The binder covers a surface of helices, loops and a little strand on an RES domain-containing protein from Pseudomonadota, where basic side chains lie beside exposed nonpolar ones. It is a 68-residue minibinder that meets this surface with two helices. All structures and binding effects described here come from computation, and only experiments could confirm them.

Target sequence: MQGWRVAKEKRINDLTGAGAAIAGGRWNDVDVPAVYLGLSPGICSLETFVHTTSRVQPPLKIALIELPDDPGLYWEPGFKDLPMGWNAVPADRPSMDFGTRWLRSTSHLGLIVPSVVMPLERNLVLNPAHPAMGMVRIKEVYNFAYDERMFKDFPKTLQ

Starting binder: DYSGLSKEEKKEKYKELRKKYEEVKEAYLNSLKNNPGLSEKEVEKLYKEQDKQSDALVDIMIKIILSQ

Predicted structure:
Amino acid sequence: MQGWRVAKEKRINDLTGAGAAIAGGRWNDVDVPAVYLGLSPGICSLETFVHTTSRVQPPLKIALIELPDDPGLYWEPGFKDLPMGWNAVPADRPSMDFGTRWLRSTSHLGLIVPSVVMPLERNLVLNPAHPAMGMVRIKEVYNFAYDERMFKDFPKTLQ
Amino acid sequence: DYSGLSKEEKKEKYKELRKKYEEVKEAYLNSLKNNPGLSEKEVEKLYKEQDKQSDALVDIMIKIILSQ
């Protein structure tokens, strides 16, 4: 099984999940470690892009993450199992609390969830406290840059 | 320095650092908002300065998280 990640060079090899614990994410609360991956290189790049507030970018990397194939290590809740408001923009308590309860349970290595950015795609949240985390490997790391046309009408100042 | 702190002191230090981190990010955004005429080079300089400060705070916060 494969996952994908975009990050600064300094952070691309860090699988501790400490970075996501700093501010929280859609599926984890502040102080709760989690590793966010996309199930395709396209979706992980879009997930990073939608949080981009400036045309100025640090040097980025994209990593291919090799994951164990055992389906028992992953949980993909159905849409009926997701809390109402899981897809809020910006992310809100329903998905953060749901993901945090799952992370604290240590029941699986990974949580497979719909992308709010592209609902036909899936993201993967890894629990760094799960015993199978030792099977997760960064297989390849590439230089990454967004196509300049993506910034064509990008505002120079923010509100 | 966090090396001699109790668990409770680490928790308070982490909260303080997280607040500083948010302040650094907000100050950068306010600089852009208050100075719409900046060149791309000037914006890049401001970005790099906030990135240096915020990255240093992230380094310390990661160490605290991993020490628990």

Each mutant is built on and compared with the template, the best design so far. All mutations are in the binder.

## Y14R

Y14, in helix 1, hydrogen bonds to the backbone of target A21. Arginine here is predicted to destabilize the complex. The mutant cannot be placed reliably on the target, but a flexible cation may be a poor substitute for the aromatic ring.

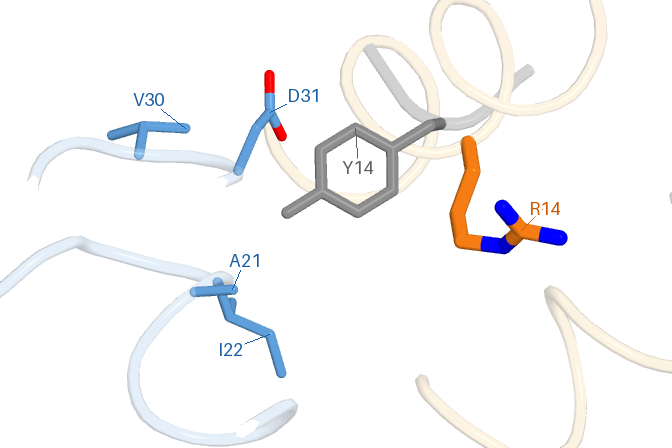
Y14R laid onto the template's pose near target A21, I22, V30 and D31, with the old side chain gray, the new one orange and target residues blue. These views use one predicted model apiece and draw its polar contacts as dashes; the text follows the consensus of the predictions, so the two can differ.

## Y14H/Y47K/D59I

Besides Y14, this mutant replaces Y47, which rests against target V56 and P58, and D59, which pairs with target K10 and R11. Predicted binding is about unchanged, so the template stays. H14 hydrogen bonds to target D31 and the I22 backbone, K47 retains V56, and I59 only grazes R11. Binder D51 and D55 lose salt bridges to target K8 and R11, respectively, so gains and losses may cancel.

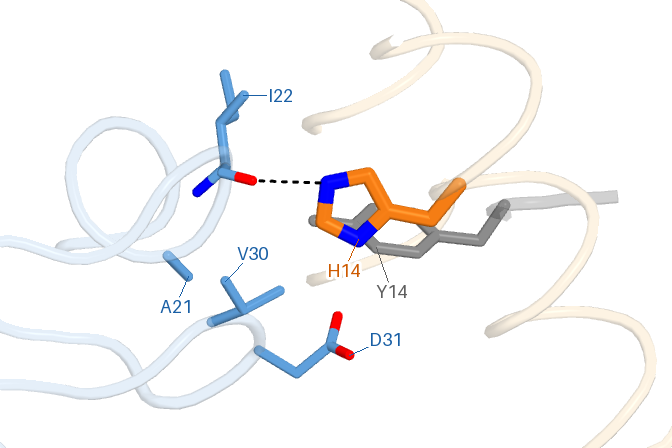
Y14H with target A21, I22, V30 and D31.

## D51S

D51, in helix 2, forms a salt bridge with target K8. Serine brings a predicted loss of binding. No dependable bound arrangement emerges; plausibly, a small neutral side chain offers the lysine neither charge nor much surface.

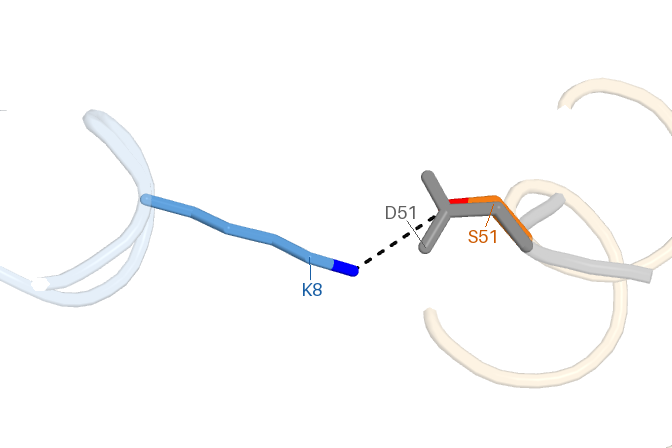
D51S beside target K8.

## E40Q

E40, early in helix 2, only brushes target R55 and K156. Glutamine leaves predicted binding much the same. Q40 makes a main-chain hydrogen bond to the backbone of target L158, apparently of little net value.

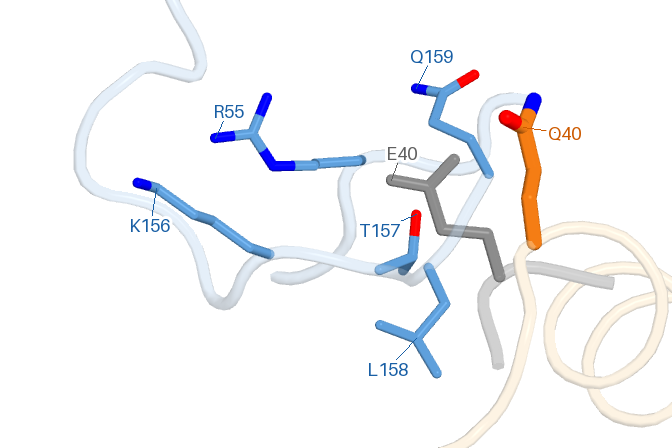
E40Q with target R55, K156, T157, L158 and Q159.

## I65E

I65 sits against target A18 at the far end of helix 2. Glutamate is predicted to diminish binding. The mutant's placement is uncertain, though the cost of bringing a charge against a nonpolar patch is a likely cause.

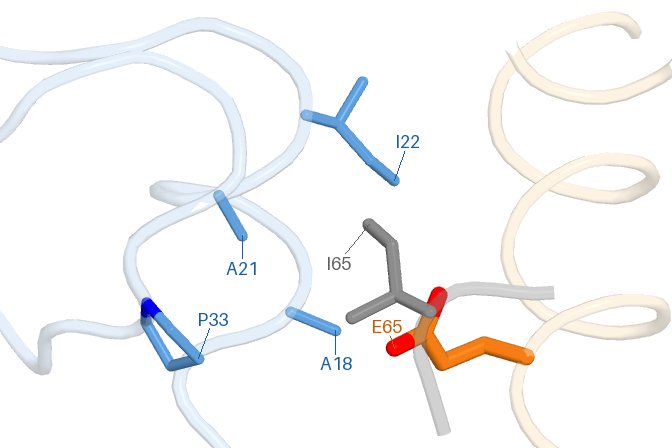
I65E among target A18, A21, I22 and P33.

## E40S

Serine shortens E40, the glutamate at the fringe of target R55 and K156. The computed effect is negligible. S40 has no lasting partner, while binder L29 now meets target T53, suggesting that E40 contributes little in this template.

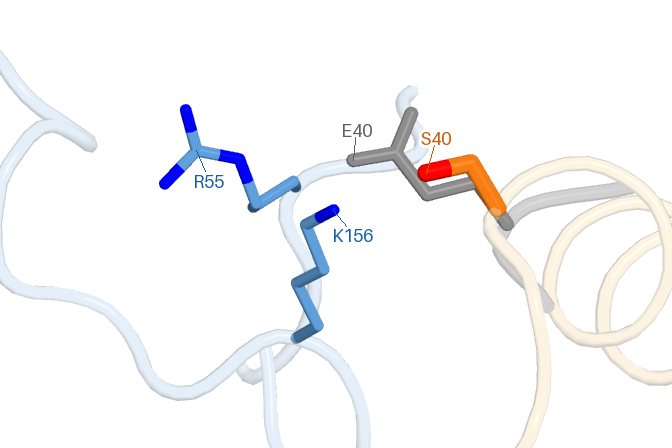
E40S near target R55 and K156.

## K33Q

K33, in helix 1, makes glancing contact with target L158. With glutamine, the complex is predicted to be about as stable as before. Q33 has no persistent contact, and the one it gives up was probably too faint to matter.

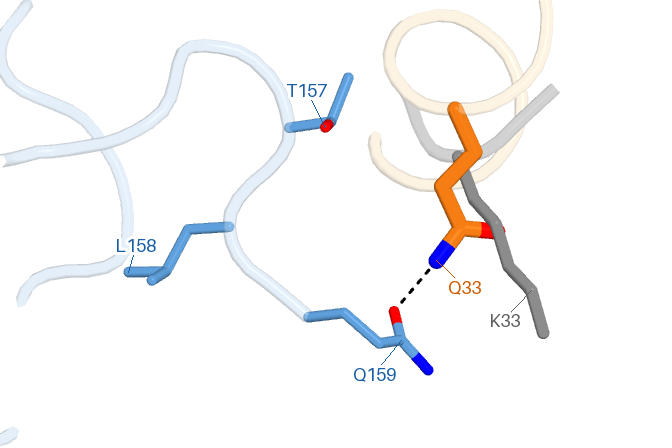
K33Q with target T157, L158 and Q159.

## E49K

E49, in helix 2, has no regular partner on the target. Reversing its charge makes no appreciable difference to predicted binding. K49 also stays clear of the target, which presumably explains the tolerance. The starting design remains the template.

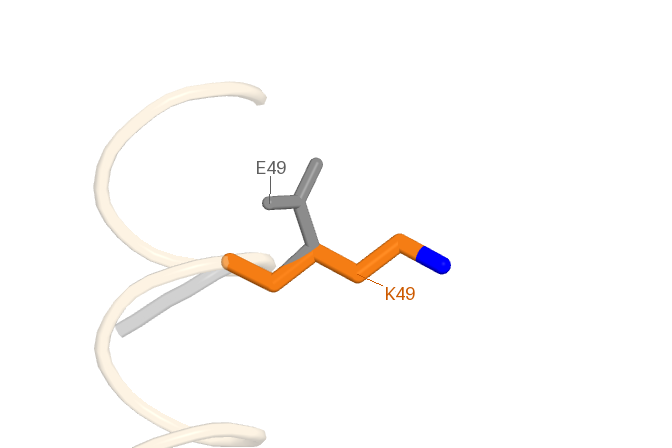
E49K, with no target residue near enough to draw.

## E44D

E44 leans on target V56, and aspartate shortens it by a methylene group. The result is a large predicted gain in binding, and this mutant becomes the template. D44 keeps V56 and adds a hydrogen bond to target S54. Binder Y28 now touches and hydrogen bonds to target T53, and binder E40 settles against target R55, although binder I62 leaves target A18. The shorter acid probably lets the helices sit more snugly against this loop.

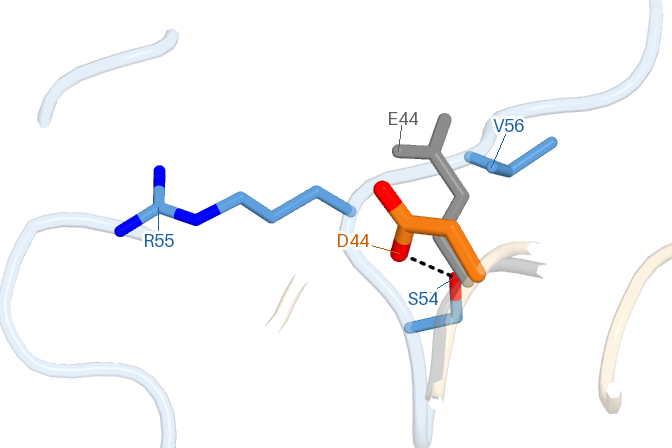
E44D with target S54, R55 and V56, the old binder laid onto the new pose.

## L29Y

L29, in helix 1, has no consistent target contact in the template. Tyrosine is predicted to boost binding and is carried forward. Y29 lies against target L158, and binder V43 gains contact with target P155. The larger side chain may span a gap to the target's C-terminal segment.

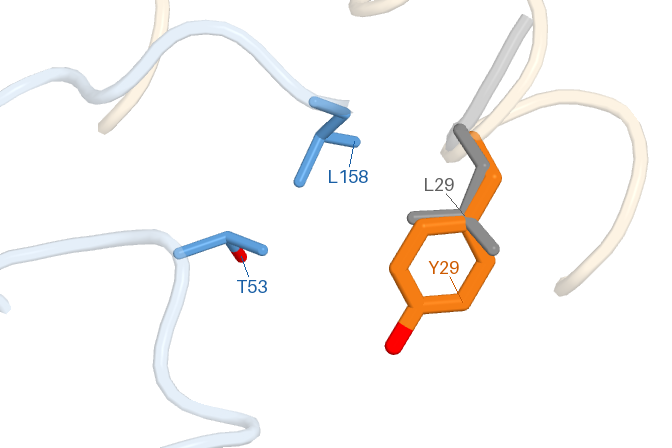
L29Y beside target T53 and L158.

## V58M

V58 contacts target I22 from helix 2. Methionine is predicted to stabilize the complex, and it joins the template. M58 reaches target R11 as well as I22, while binder Y14 closes on target I22 and binder I62 regains target A18. A longer, flexible nonpolar chain seems to fill this space better than branched valine.

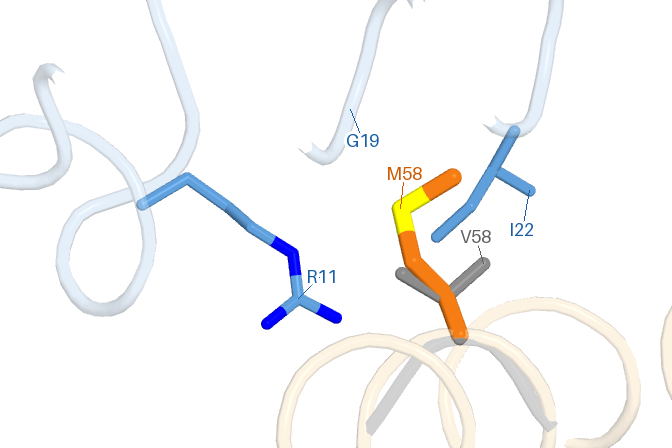
V58M with target R11, G19 and I22.

## D51Y

Tyrosine replaces D51, still paired with target K8. Predicted binding holds roughly level, and aspartate is retained. The ring lies against target K8 and P58, while both binder positions 51 and 55 lose their salt bridges to K8. Packing may compensate for the missing charge in a way that serine, tested on an earlier template, cannot.

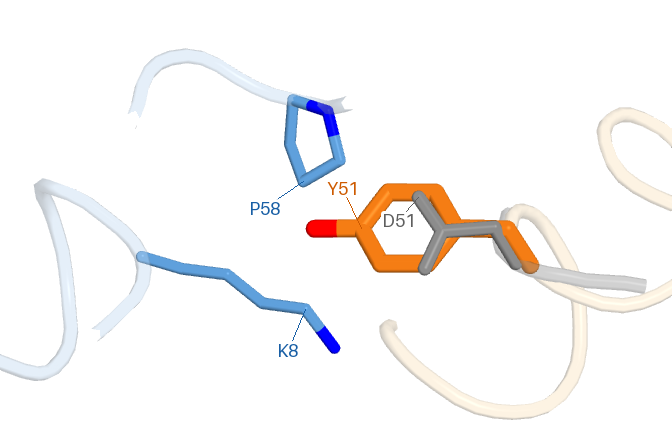
D51Y next to target K8 and P58.

## K33R/M61I/I65T

In the template, K33 skims target L158, M61 touches target I22, and I65 covers target A18 and I22. Together, the mutations are predicted to diminish binding sharply. R33 rests on L158 and I61 keeps I22, but T65 hardly reaches A18. Binder Y14 and I62 lose packing, and binder R18 trades its hydrogen bond to the target I22 backbone for side-chain contact and a salt bridge with target D31. Lost nonpolar coverage at position 65 would agree with I65E, though no mutation is isolated here.

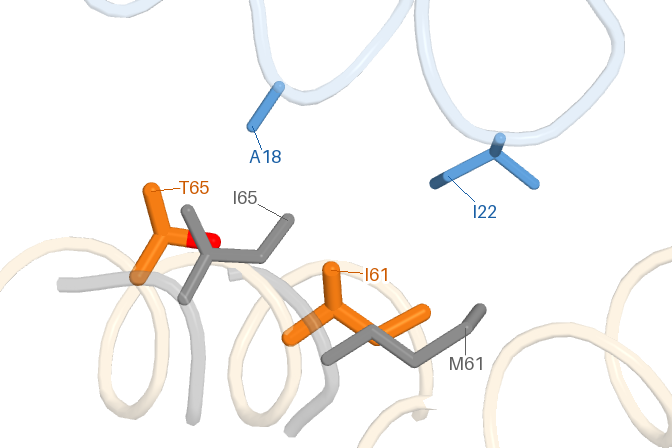
I65T and M61I with target A18 and I22.

## E40D/D44L/D51N

E40 and D51 form salt bridges with target R55 and K8, respectively, while D44 hydrogen bonds to target S54 and touches V56. This combination gives a large predicted loss. The binder shifts, with D40 still paired to R55 and N51 hydrogen bonded to K8. L44 keeps V56 but cannot bond to S54, and binder Y28 and L32 leave target T53. This resembles a reversal of E44D, pointing to position 44, although the other mutations may contribute.

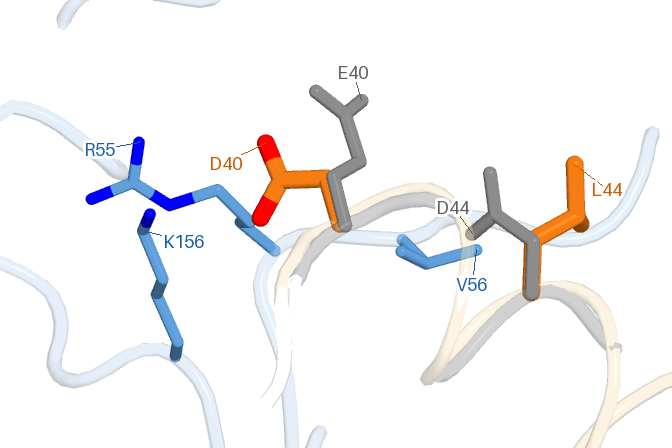
E40D and D44L with target R55, V56 and K156, the old binder laid onto the new pose.

## R18Q

R18, in helix 1, hydrogen bonds to the backbone of target I22 and lies along target V30. Glutamine is predicted to destabilize the complex greatly. Q18 preserves the hydrogen bond but loses V30. Elsewhere, binder L32 leaves target L158, binder I62 moves from target R11 to I22, and binder Y47 gains target P58. Arginine's reach, or its charge near target D31, may matter, but the contacts do not fully explain so large an effect.

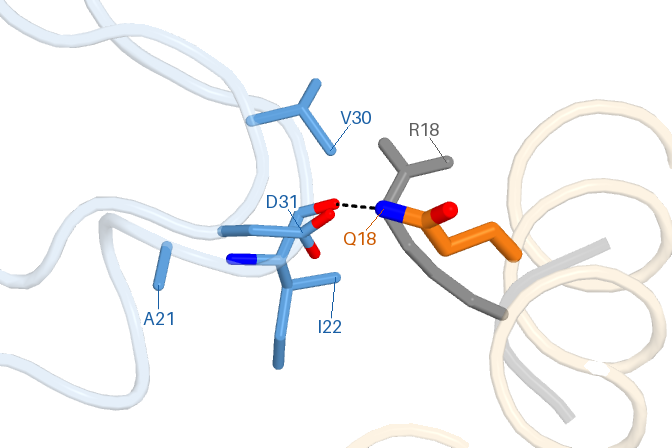
R18Q among target A21, I22, V30 and D31.

## E40P/K41D/L66H

E40 pairs with target R55, K41 has no stable partner, and L66 touches target T16. A predicted gain in binding follows, and all three mutations are kept. P40 meets target P155, D41 takes over the salt bridge to R55, and H66 stays on T16. Binder D44 adds packing and a backbone hydrogen bond with target R55, and binder V43 reaches target S54. Proline often suits a helix start, and the relocated acid may hold R55 better, but their separate contributions are unknown.

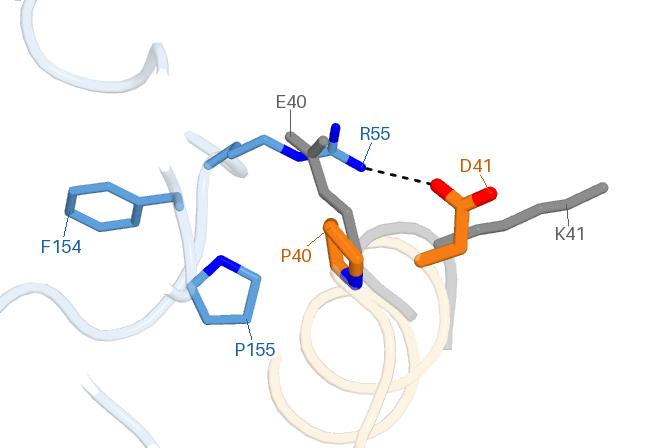
E40P and K41D with target R55, F154 and P155.

## The resulting design

The best design carries L29Y/E40P/K41D/E44D/V58M/L66H. It is predicted to bind far better than the start, with a confidently modelled interface.

Final binder: DYSGLSKEEKKEKYKELRKKYEEVKEAYYNSLKNNPGLSPDEVDKLYKEQDKQSDALMDIMIKIIHSQ

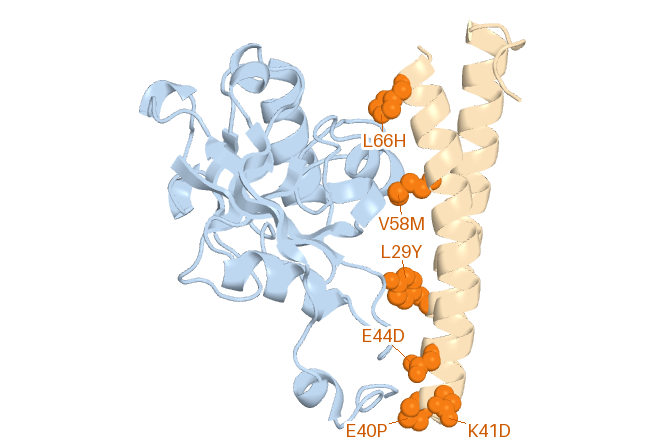
The whole final complex, with the target pale blue, the binder pale orange and side chains that differ from the start as orange spheres.

At the target's T53–V56 loop, the predictions favor a short, hydrogen-bonding acid at binder position 44, supported by Y28 and a nearby acid facing target R55. Tyrosine is preferred to leucine at position 29, although its contact with target L158 does not persist in the final model. Around target A18 and I22, they favor nonpolar bulk from binder M58, M61, I62 and I65, together with arginine at 18 and probably a ring at 14. Binder D51, D55 and D59 complement target K8, K10 and R11, though tyrosine can stand in at 51. Positions 33 and 49 tolerate the single mutations tried, as does 40 in the starting design.

The predictions argue against arginine at 14, glutamine at 18, serine at 51 and glutamate at 65. Less directly, they also disfavor a small polar residue at 65, and any side chain at 44 that cannot hydrogen bond to target S54.